# Shaping a nanobody against the terminase small subunit

Our target is a terminase small subunit, or possibly one domain of it, a protein that helps viruses package their DNA.

Here is the target sequence: MKKRKQSKPVYVYRYTLMDVIMASPTQPLPEELRRHQLTRMHGGLEAMEKAPTPTTDDWRVVSDAVNIMETLVNNGPWLDCEGDPVEITDASGLLQDAVTALAMAGKRHKAGGNIRMDGAGIQAVRGVLADYSDLLEALPARTMIKAHRDTERRIHEILAGKKQPHDVTVMKL

And here is our starting nanobody, 115 residues long: QLQLVESGGGLVQAGGSMRLSCAASRNSLIKEMGWHRQAPGKQRELVAKIKGGEETFADSVKGRFTISRDNTKNTVYLQMNSLKVEDTAVYYCAAKRVGKKEYYWGQGTQVTVSS

This is the structural model for those sequences.
């Protein structure tokens, strides 16, 4: 009933260059799209924390948010809705902690183990998702779409063996 | 929710110095940080702010106060030198988040300058 082919790439190209160009430079993504993303991401985190057997899909949904946050931190500066340059930082260290926790869970899973994170990893990811929620509301659609697109490009290059991962949350599970 | 936590403050003699600190919680969405103050019976006024490295000071404190920000810690510092009795006030940390028009405020810290 739910059997799927396992040959598909683990990433999904979501936005084109035209989507970046056409996106608002002054208004955030529509509220419905923001809510949809956050619902999926929080659902994945809840499964990673509480489900008897978290899945690789749960891990991937959460890793997508963390990977986009890494792009926002590393590829700045960005423009906000008022056109001011903004620098997004990982001053708390939560992003690095989340990256590490997700990477270790993915590596354990590839080695035949369990894809869980410990409580500290769960809390780090929770903090990153809260920051992501704030940025979705605060940054223009064009900025967020470009960040998504840059992230998808980075993931694609890493999975194709063309670029070494800066973090290790990018892997084929 | 962004939270601002001030530290420093207290009692100091005129001519003395004092340093205030303000740390913002969580990963930064902050494009501007600074300090305002409110003396008894007076309106809250800007003391100093920093936005993108650009510093702004009230005329009454120019040359006596300096402001700096450590972006790796989301922390702003106010160094107050040559303090005067007129500098006595509650000092509030203020921050402006990306995408928001209003300031977020700390709880305030009392600075009292005695003669």
């Amino acid at each position: 009933m739910k059997k799927r082919k396992q040959s598909k790439p683990v990433y999904v190209y979501r936005y084109t260059l035209m989507d970046v160009i056409m996106a608002s430079p002054t208004q955030p993504l529509p509220e419905e799209l923001r809510r949809h993303q956050l619902t999926r991401m929080h659902g994945g985190l809840e499964a990673m924390e509480k489900a008897p057997t978290p899945t690789t899909d749960d891990w991937r949904v959460v890793s997508d948010a963390v990977n986009i946050m890494e792009t926002l931190v590393n590829n700045g500066p960005w423009l906000d809705c008022e056109g001011d340059p903004v620098e997004i930082t990982d001053a708390s260290g939560l992003l690095q902690d989340a990256v590490t926790a997700l990477a270790m869970a993915g590596k354990r899973h590839k080695a035949g183990g369990n894809i869980r994170m410990d409580g500290a990893g769960i809390q780090a990811v929770r903090g990153v998702l809260a920051d992501y929620s704030d940025l979705l509301e605060a940054l223009p659609a064009r900025t967020m779409i470009k960040a998504h697109r840059d992230t998808e490009r980075r993931i694609h290059e890493i999975l194709a063996g063309k670029k070494q991962p800066h973090d290790v949350t990018v892997m084929k599970l | 929710q962004l939270q601002l936590v001030e530290s420093g403050g207290g009692l100091v003699q005129a001519g003395g110095s004092m340093r205030l600190s303000c740390a913002a919680s969580r990963n930064s969405l902050i494009k501007e940080m600074g300090w305002h103050r409110q003396a008894p019976g007076k309106q809250r006024e800007l003391v100093a702010k920093i936005k993108g490295g650009e510093e702004t000071f009230a005329d009454s404190v120019k040359g006596r106060f300096t402001i700096s920000r450590d972006n790796t810690k989301n922390t702003v510092y106010l160094q107050m030198n040559s303090l005067k009795v007129e500098d006595t006030a509650v000092y509030y940390c203020a921050a402006k988040r990306v995408g928001k028009k209003e300031y977020y405020w700390g709880q305030g810290t009392q600075v009292t300058v005695s003669s």

Numbering runs sequentially along each chain, without an antibody scheme. Every structure and binding effect I describe is computed rather than measured.

The site combines the target's strands and loops from D80 to S92 with a mostly helical stretch from D131 to L139. It is rich in acids, with nonpolar residues such as V86 and L135 among them. Each variant is built on the current lead, our best design so far, and compared with it. Mutations are always in the binder.

## Around CDR1 and CDR2

We begin with E32S, at a CDR1 glutamate with no lasting target contact. With E32S, predicted affinity stays where it was. The serine finds no partner either, although binder N71 gains a hydrogen bond to target E87.

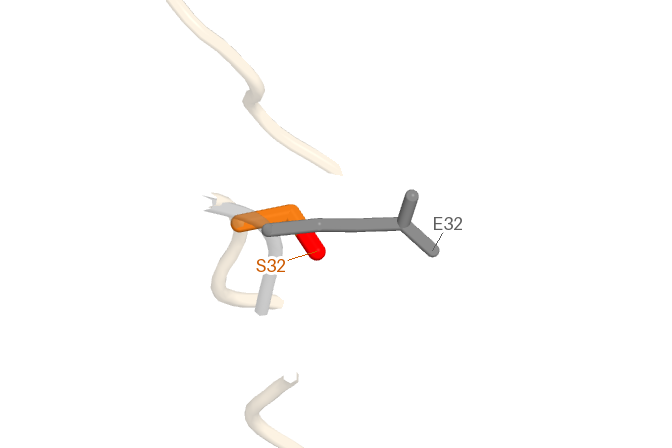
E32S, with the old side chain gray and the new one orange; target residues, blue in the close-ups, are too distant to appear here. The close-ups each come from a single predicted structure, whose polar contacts are dashed; some don't hold up in repeat predictions, and the text doesn't count them.

F57Y adds a hydroxyl to a CDR2 ring that sits off the interface. I'd call F57Y neutral for predicted binding. The tyrosine also stays clear of the target, presumably too far away to use its hydroxyl.

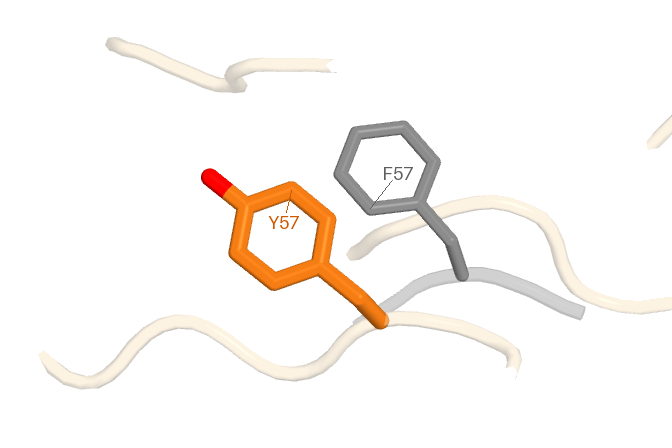
F57Y, with no target residue near enough to draw.

N27Q lengthens a CDR1 amide that rests against target D131. Compared with the current lead, it is predicted to preserve affinity. Glutamine gives up that contact, which suggests it contributes little.

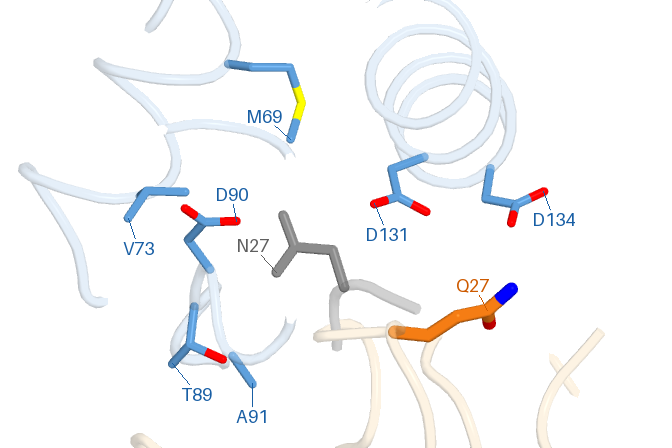
N27Q amid target residues including T89, D90, A91 and D131.

K51Q removes the CDR2 charge that pairs with target D84. Here's the takeaway: modelled binding holds steady. Glutamine only grazes target D84 and P85, while binder K31 settles against D84 and binder N71 hydrogen-bonds to target E87. Those gains may offset the lost salt bridge.

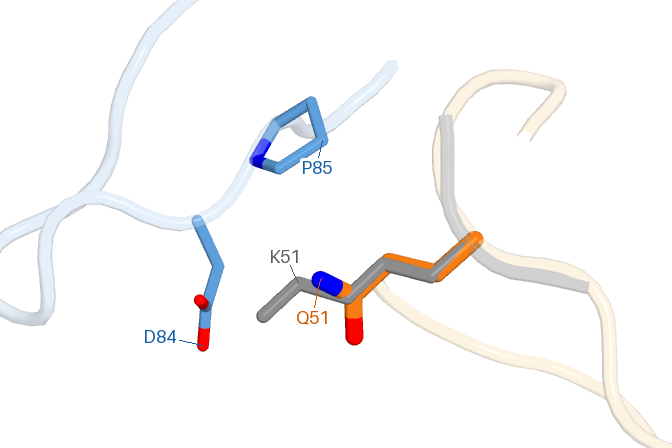
K51Q beside target D84 and P85, with the old binder superimposed on the new pose.

## CDR3 by the helix, CDR2 by the strands

K100D reverses the charge of a CDR3 lysine that pairs with target E137. Relative to the current lead, the computed interaction is neither stronger nor weaker. Aspartate makes no stable contact, and binder N74 now meets target A91. The original pair may be too exposed to water to matter much.

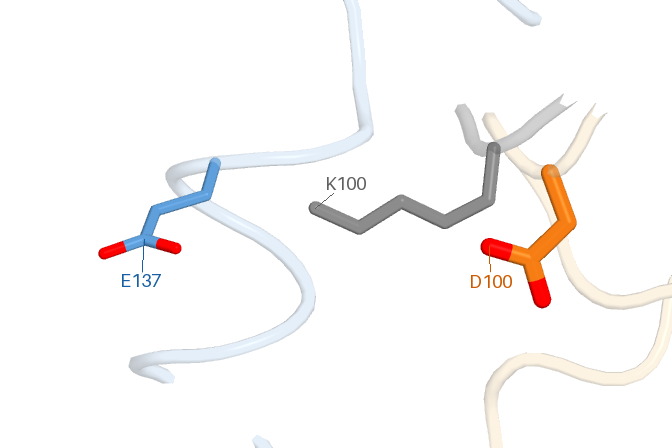
K100D and target E137.

V98Y puts a large ring in place of a CDR3 valine nestled against target D80, V86 and A138. This variant is expected to engage the target as tightly as the current lead does. Tyrosine keeps D80 and V86 but loses A138, and binder K31 gains packing against target D84. Bulk alone apparently buys nothing.

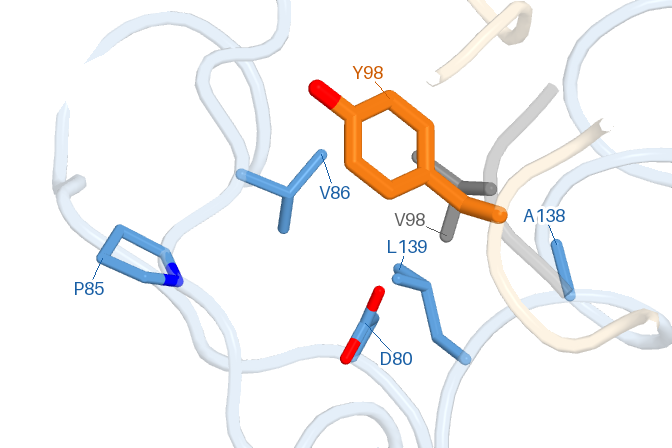
V98Y among target D80, P85, V86, A138 and L139.

K100R keeps the positive charge of the lysine that pairs with target E137. With K100R, predicted affinity is unchanged. Arginine doesn't maintain the salt bridge, so again that pairing looks dispensable.

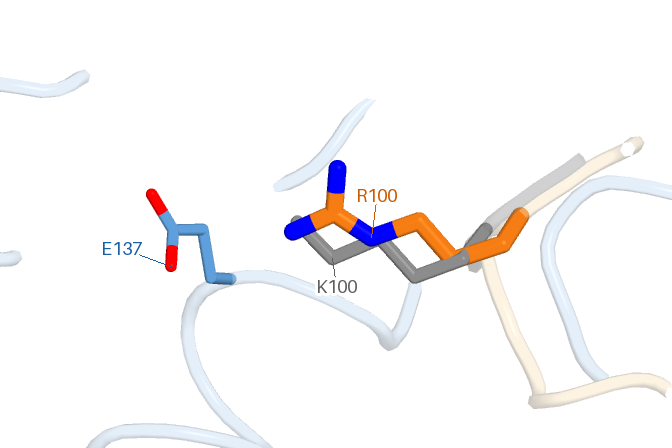
K100R and target E137.

K51N puts a short amide where the CDR2 lysine reaches target D84. I'd call it neutral for computed binding. Asparagine loses touch with the target, while binder K31 again leans on D84, perhaps compensating.

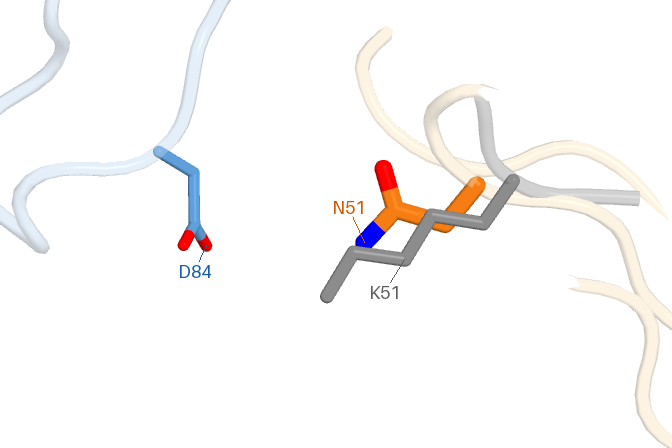
K51N and target D84.

T56D adds an acid at a CDR2 position with no regular target partner. It is predicted to preserve the current lead's affinity. Aspartate has no partner either, and probably lies too far from the target's acids to be repelled.

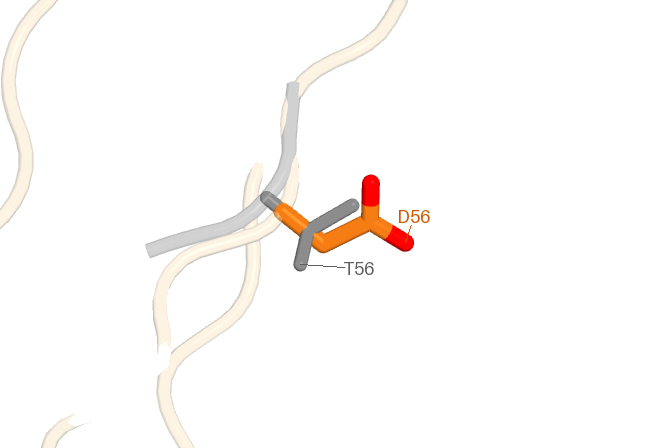
T56D, with no target residue within drawing range.

R97Y replaces a CDR3 arginine that lies against target D134 and forms a salt bridge with it. The takeaway is that predicted binding holds steady. Tyrosine keeps neither interaction, and the contacts don't explain why that costs nothing.

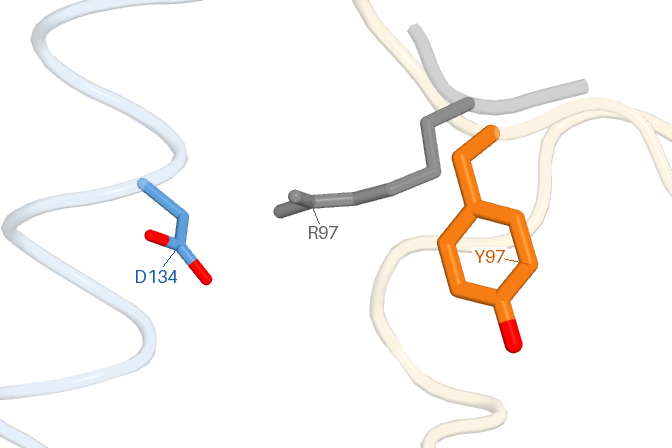
R97Y and target D134.

V98I adds one carbon to the valine touching target D80, V86 and A138. Relative to the current lead, it makes the predicted interaction stronger, so we carry it forward. Isoleucine keeps V86 and A138 and leaves D80, while binder K31 now packs against V86 too. Since tyrosine brings no gain, I infer that this nonpolar patch prefers a modestly larger, branched aliphatic shape.

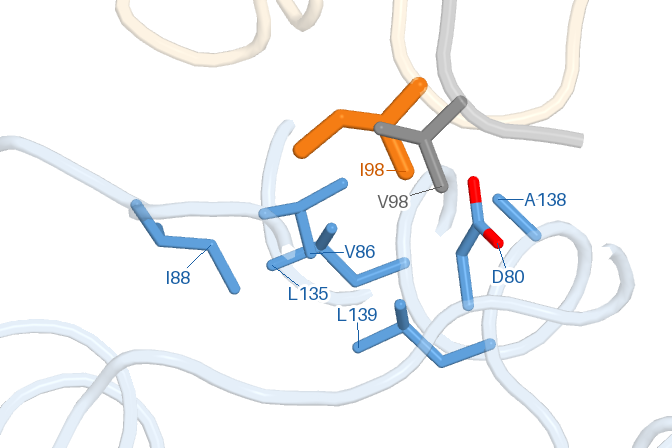
V98I among target D80, V86, I88, L135, A138 and L139.

On this new lead, K51T replaces a lysine that both touches target D84 and pairs with its charge. The variant is modelled to engage the target as tightly as the current lead does. Threonine makes no persistent contact. Taken with glutamine and asparagine, it suggests this salt bridge is optional.

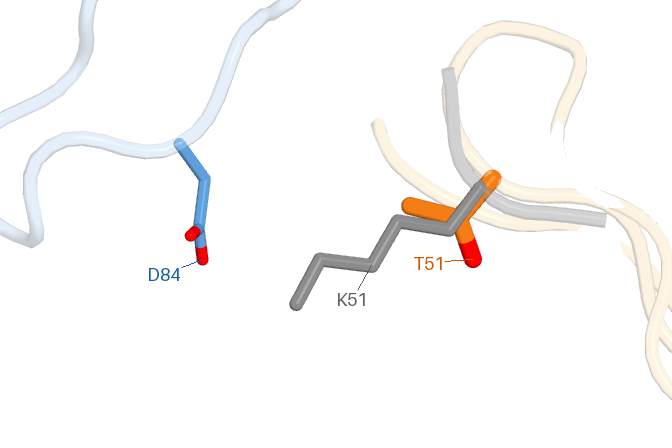
K51T and target D84.

## Across the target's acidic face

L29N makes a CDR1 leucine polar where it lies against target D131, D134 and L135. With L29N, computed affinity stays where it was. Asparagine retains only the L135 contact, so the leucine's broader coverage seems unnecessary.

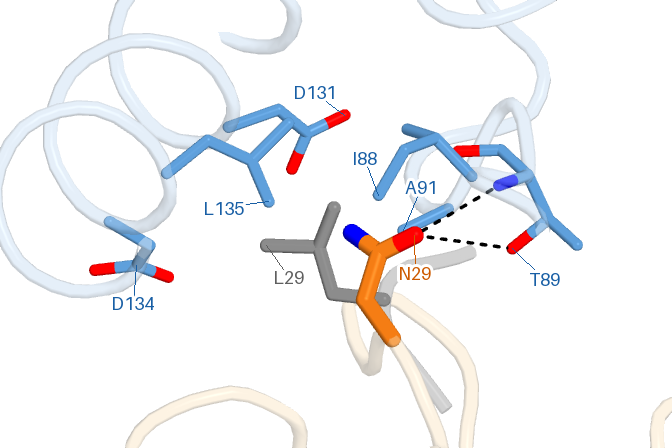
L29N with nearby target residues, including D131, D134 and L135.

R97M swaps the arginine paired with target D134 for a long, uncharged side chain. I'd call this neutral for predicted binding. Like tyrosine, methionine has no settled contact, which again suggests the binder can spare this bridge.

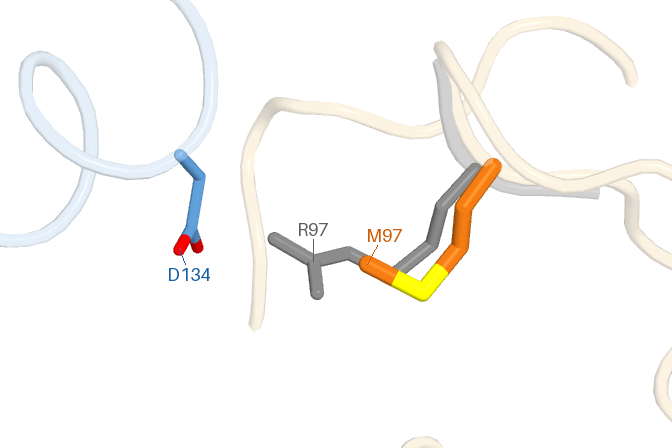
R97M and target D134.

K96R changes a CDR3 lysine that has no consistent contact with the target. Compared with the current lead, it is predicted to enhance affinity, and it joins V98I in the lead. Arginine forms a salt bridge with target E82, although packing is lost between binder K31 and target V86, and between binder K51 and target D84. The charge is unchanged, so the likely advantage is arginine's longer reach and its flat guanidinium group, which pairs well with a carboxylate.

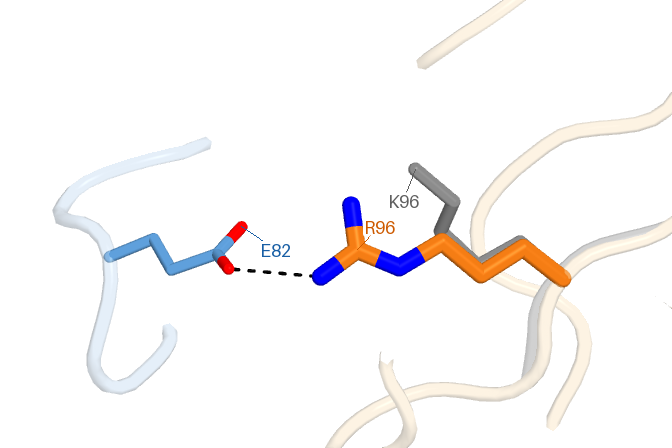
K96R and target E82.

## Along the target's strand and adjoining loop

S28P replaces a CDR1 serine that sits against target T89 and hydrogen-bonds to its backbone. Here's the takeaway: predicted binding deteriorates, so serine stays. Proline touches target A91 and D131 instead of T89, and binder L29 loses its contact with D131. Its rigid ring may reshape the loop unfavorably.

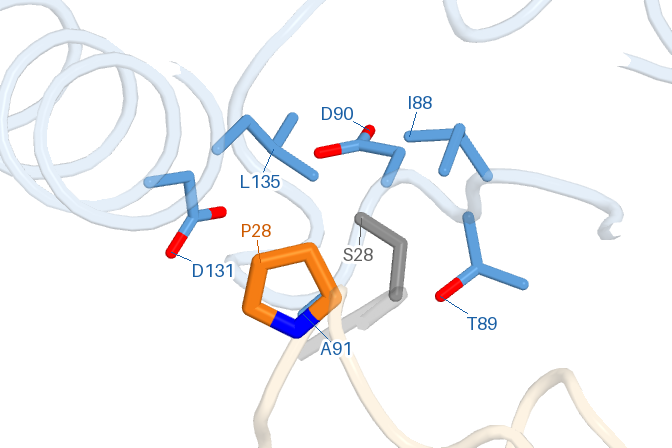
S28P with surrounding target residues, including T89, A91 and D131.

S28A removes just the hydroxyl from that serine, which is hydrogen-bonded to target T89. Relative to the current lead, the modelled interaction is neither stronger nor weaker. Alanine loses the hydrogen bond but still rests on T89. So proline's penalty probably comes from lost packing or backbone constraint, rather than from the missing bond.

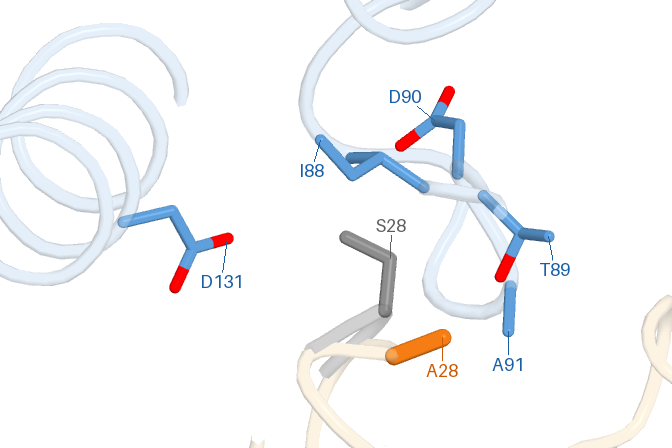
S28A near target I88, T89, D90, A91 and D131.

G52V adds a side chain where a CDR2 glycine just brushes target P85. The binder bearing G52V is predicted to engage the target more tightly than the current lead does, and we keep it. Valine lies along target P85, V86 and E87, and binder K31 regains its contact with V86. It likely fills space that glycine leaves empty, burying more of the target's surface.

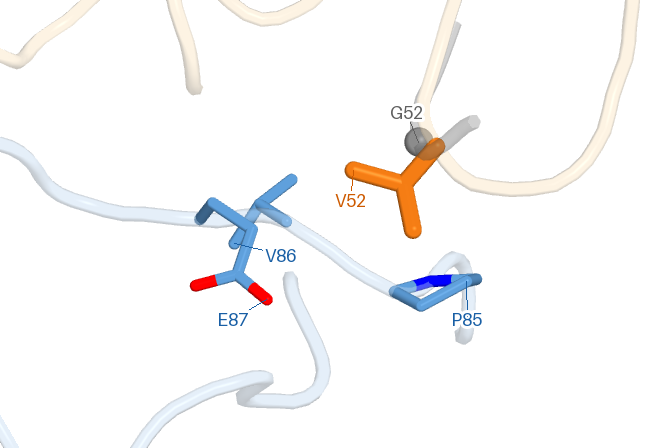
G52V beside target P85, V86 and E87.

## The whole interface

Our best design is V98I/K96R/G52V. Its predicted binding is far better than that of the starting nanobody, and its interface is modelled with confidence.

Here is its sequence: QLQLVESGGGLVQAGGSMRLSCAASRNSLIKEMGWHRQAPGKQRELVAKIKVGEETFADSVKGRFTISRDNTKNTVYLQMNSLKVEDTAVYYCAARRIGKKEYYWGQGTQVTVSS

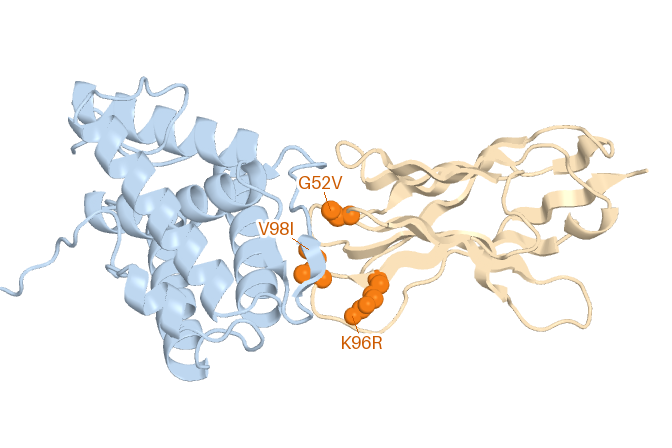
The final complex, with the target pale blue, the binder pale orange and the side chains that differ from the start as orange spheres.

So what does this target want? The predictions favor branched aliphatic side chains around target V86, namely isoleucine at binder position 98 and valine at 52. They also favor arginine at binder position 96, reaching target E82.

Around these, binder K31 pairs with target D80, E82 and D84, and binder R26 with target D131. Positive charge looks well suited to both positions, though no variant tests either. Binder N27, S28, N71 and N74 line the target loop from T89 to S92, while binder L29 rests on the helix.

Even on this acidic surface, the salt bridges from binder positions 51, 97 and 100 can each be lost individually without a predicted cost. Aromatic bulk at 97 or 98 offers no gain, and neither do the changes tried away from the interface. At binder position 28, the predictions favor a small residue that stays against target T89, such as serine or alanine, and they argue against proline.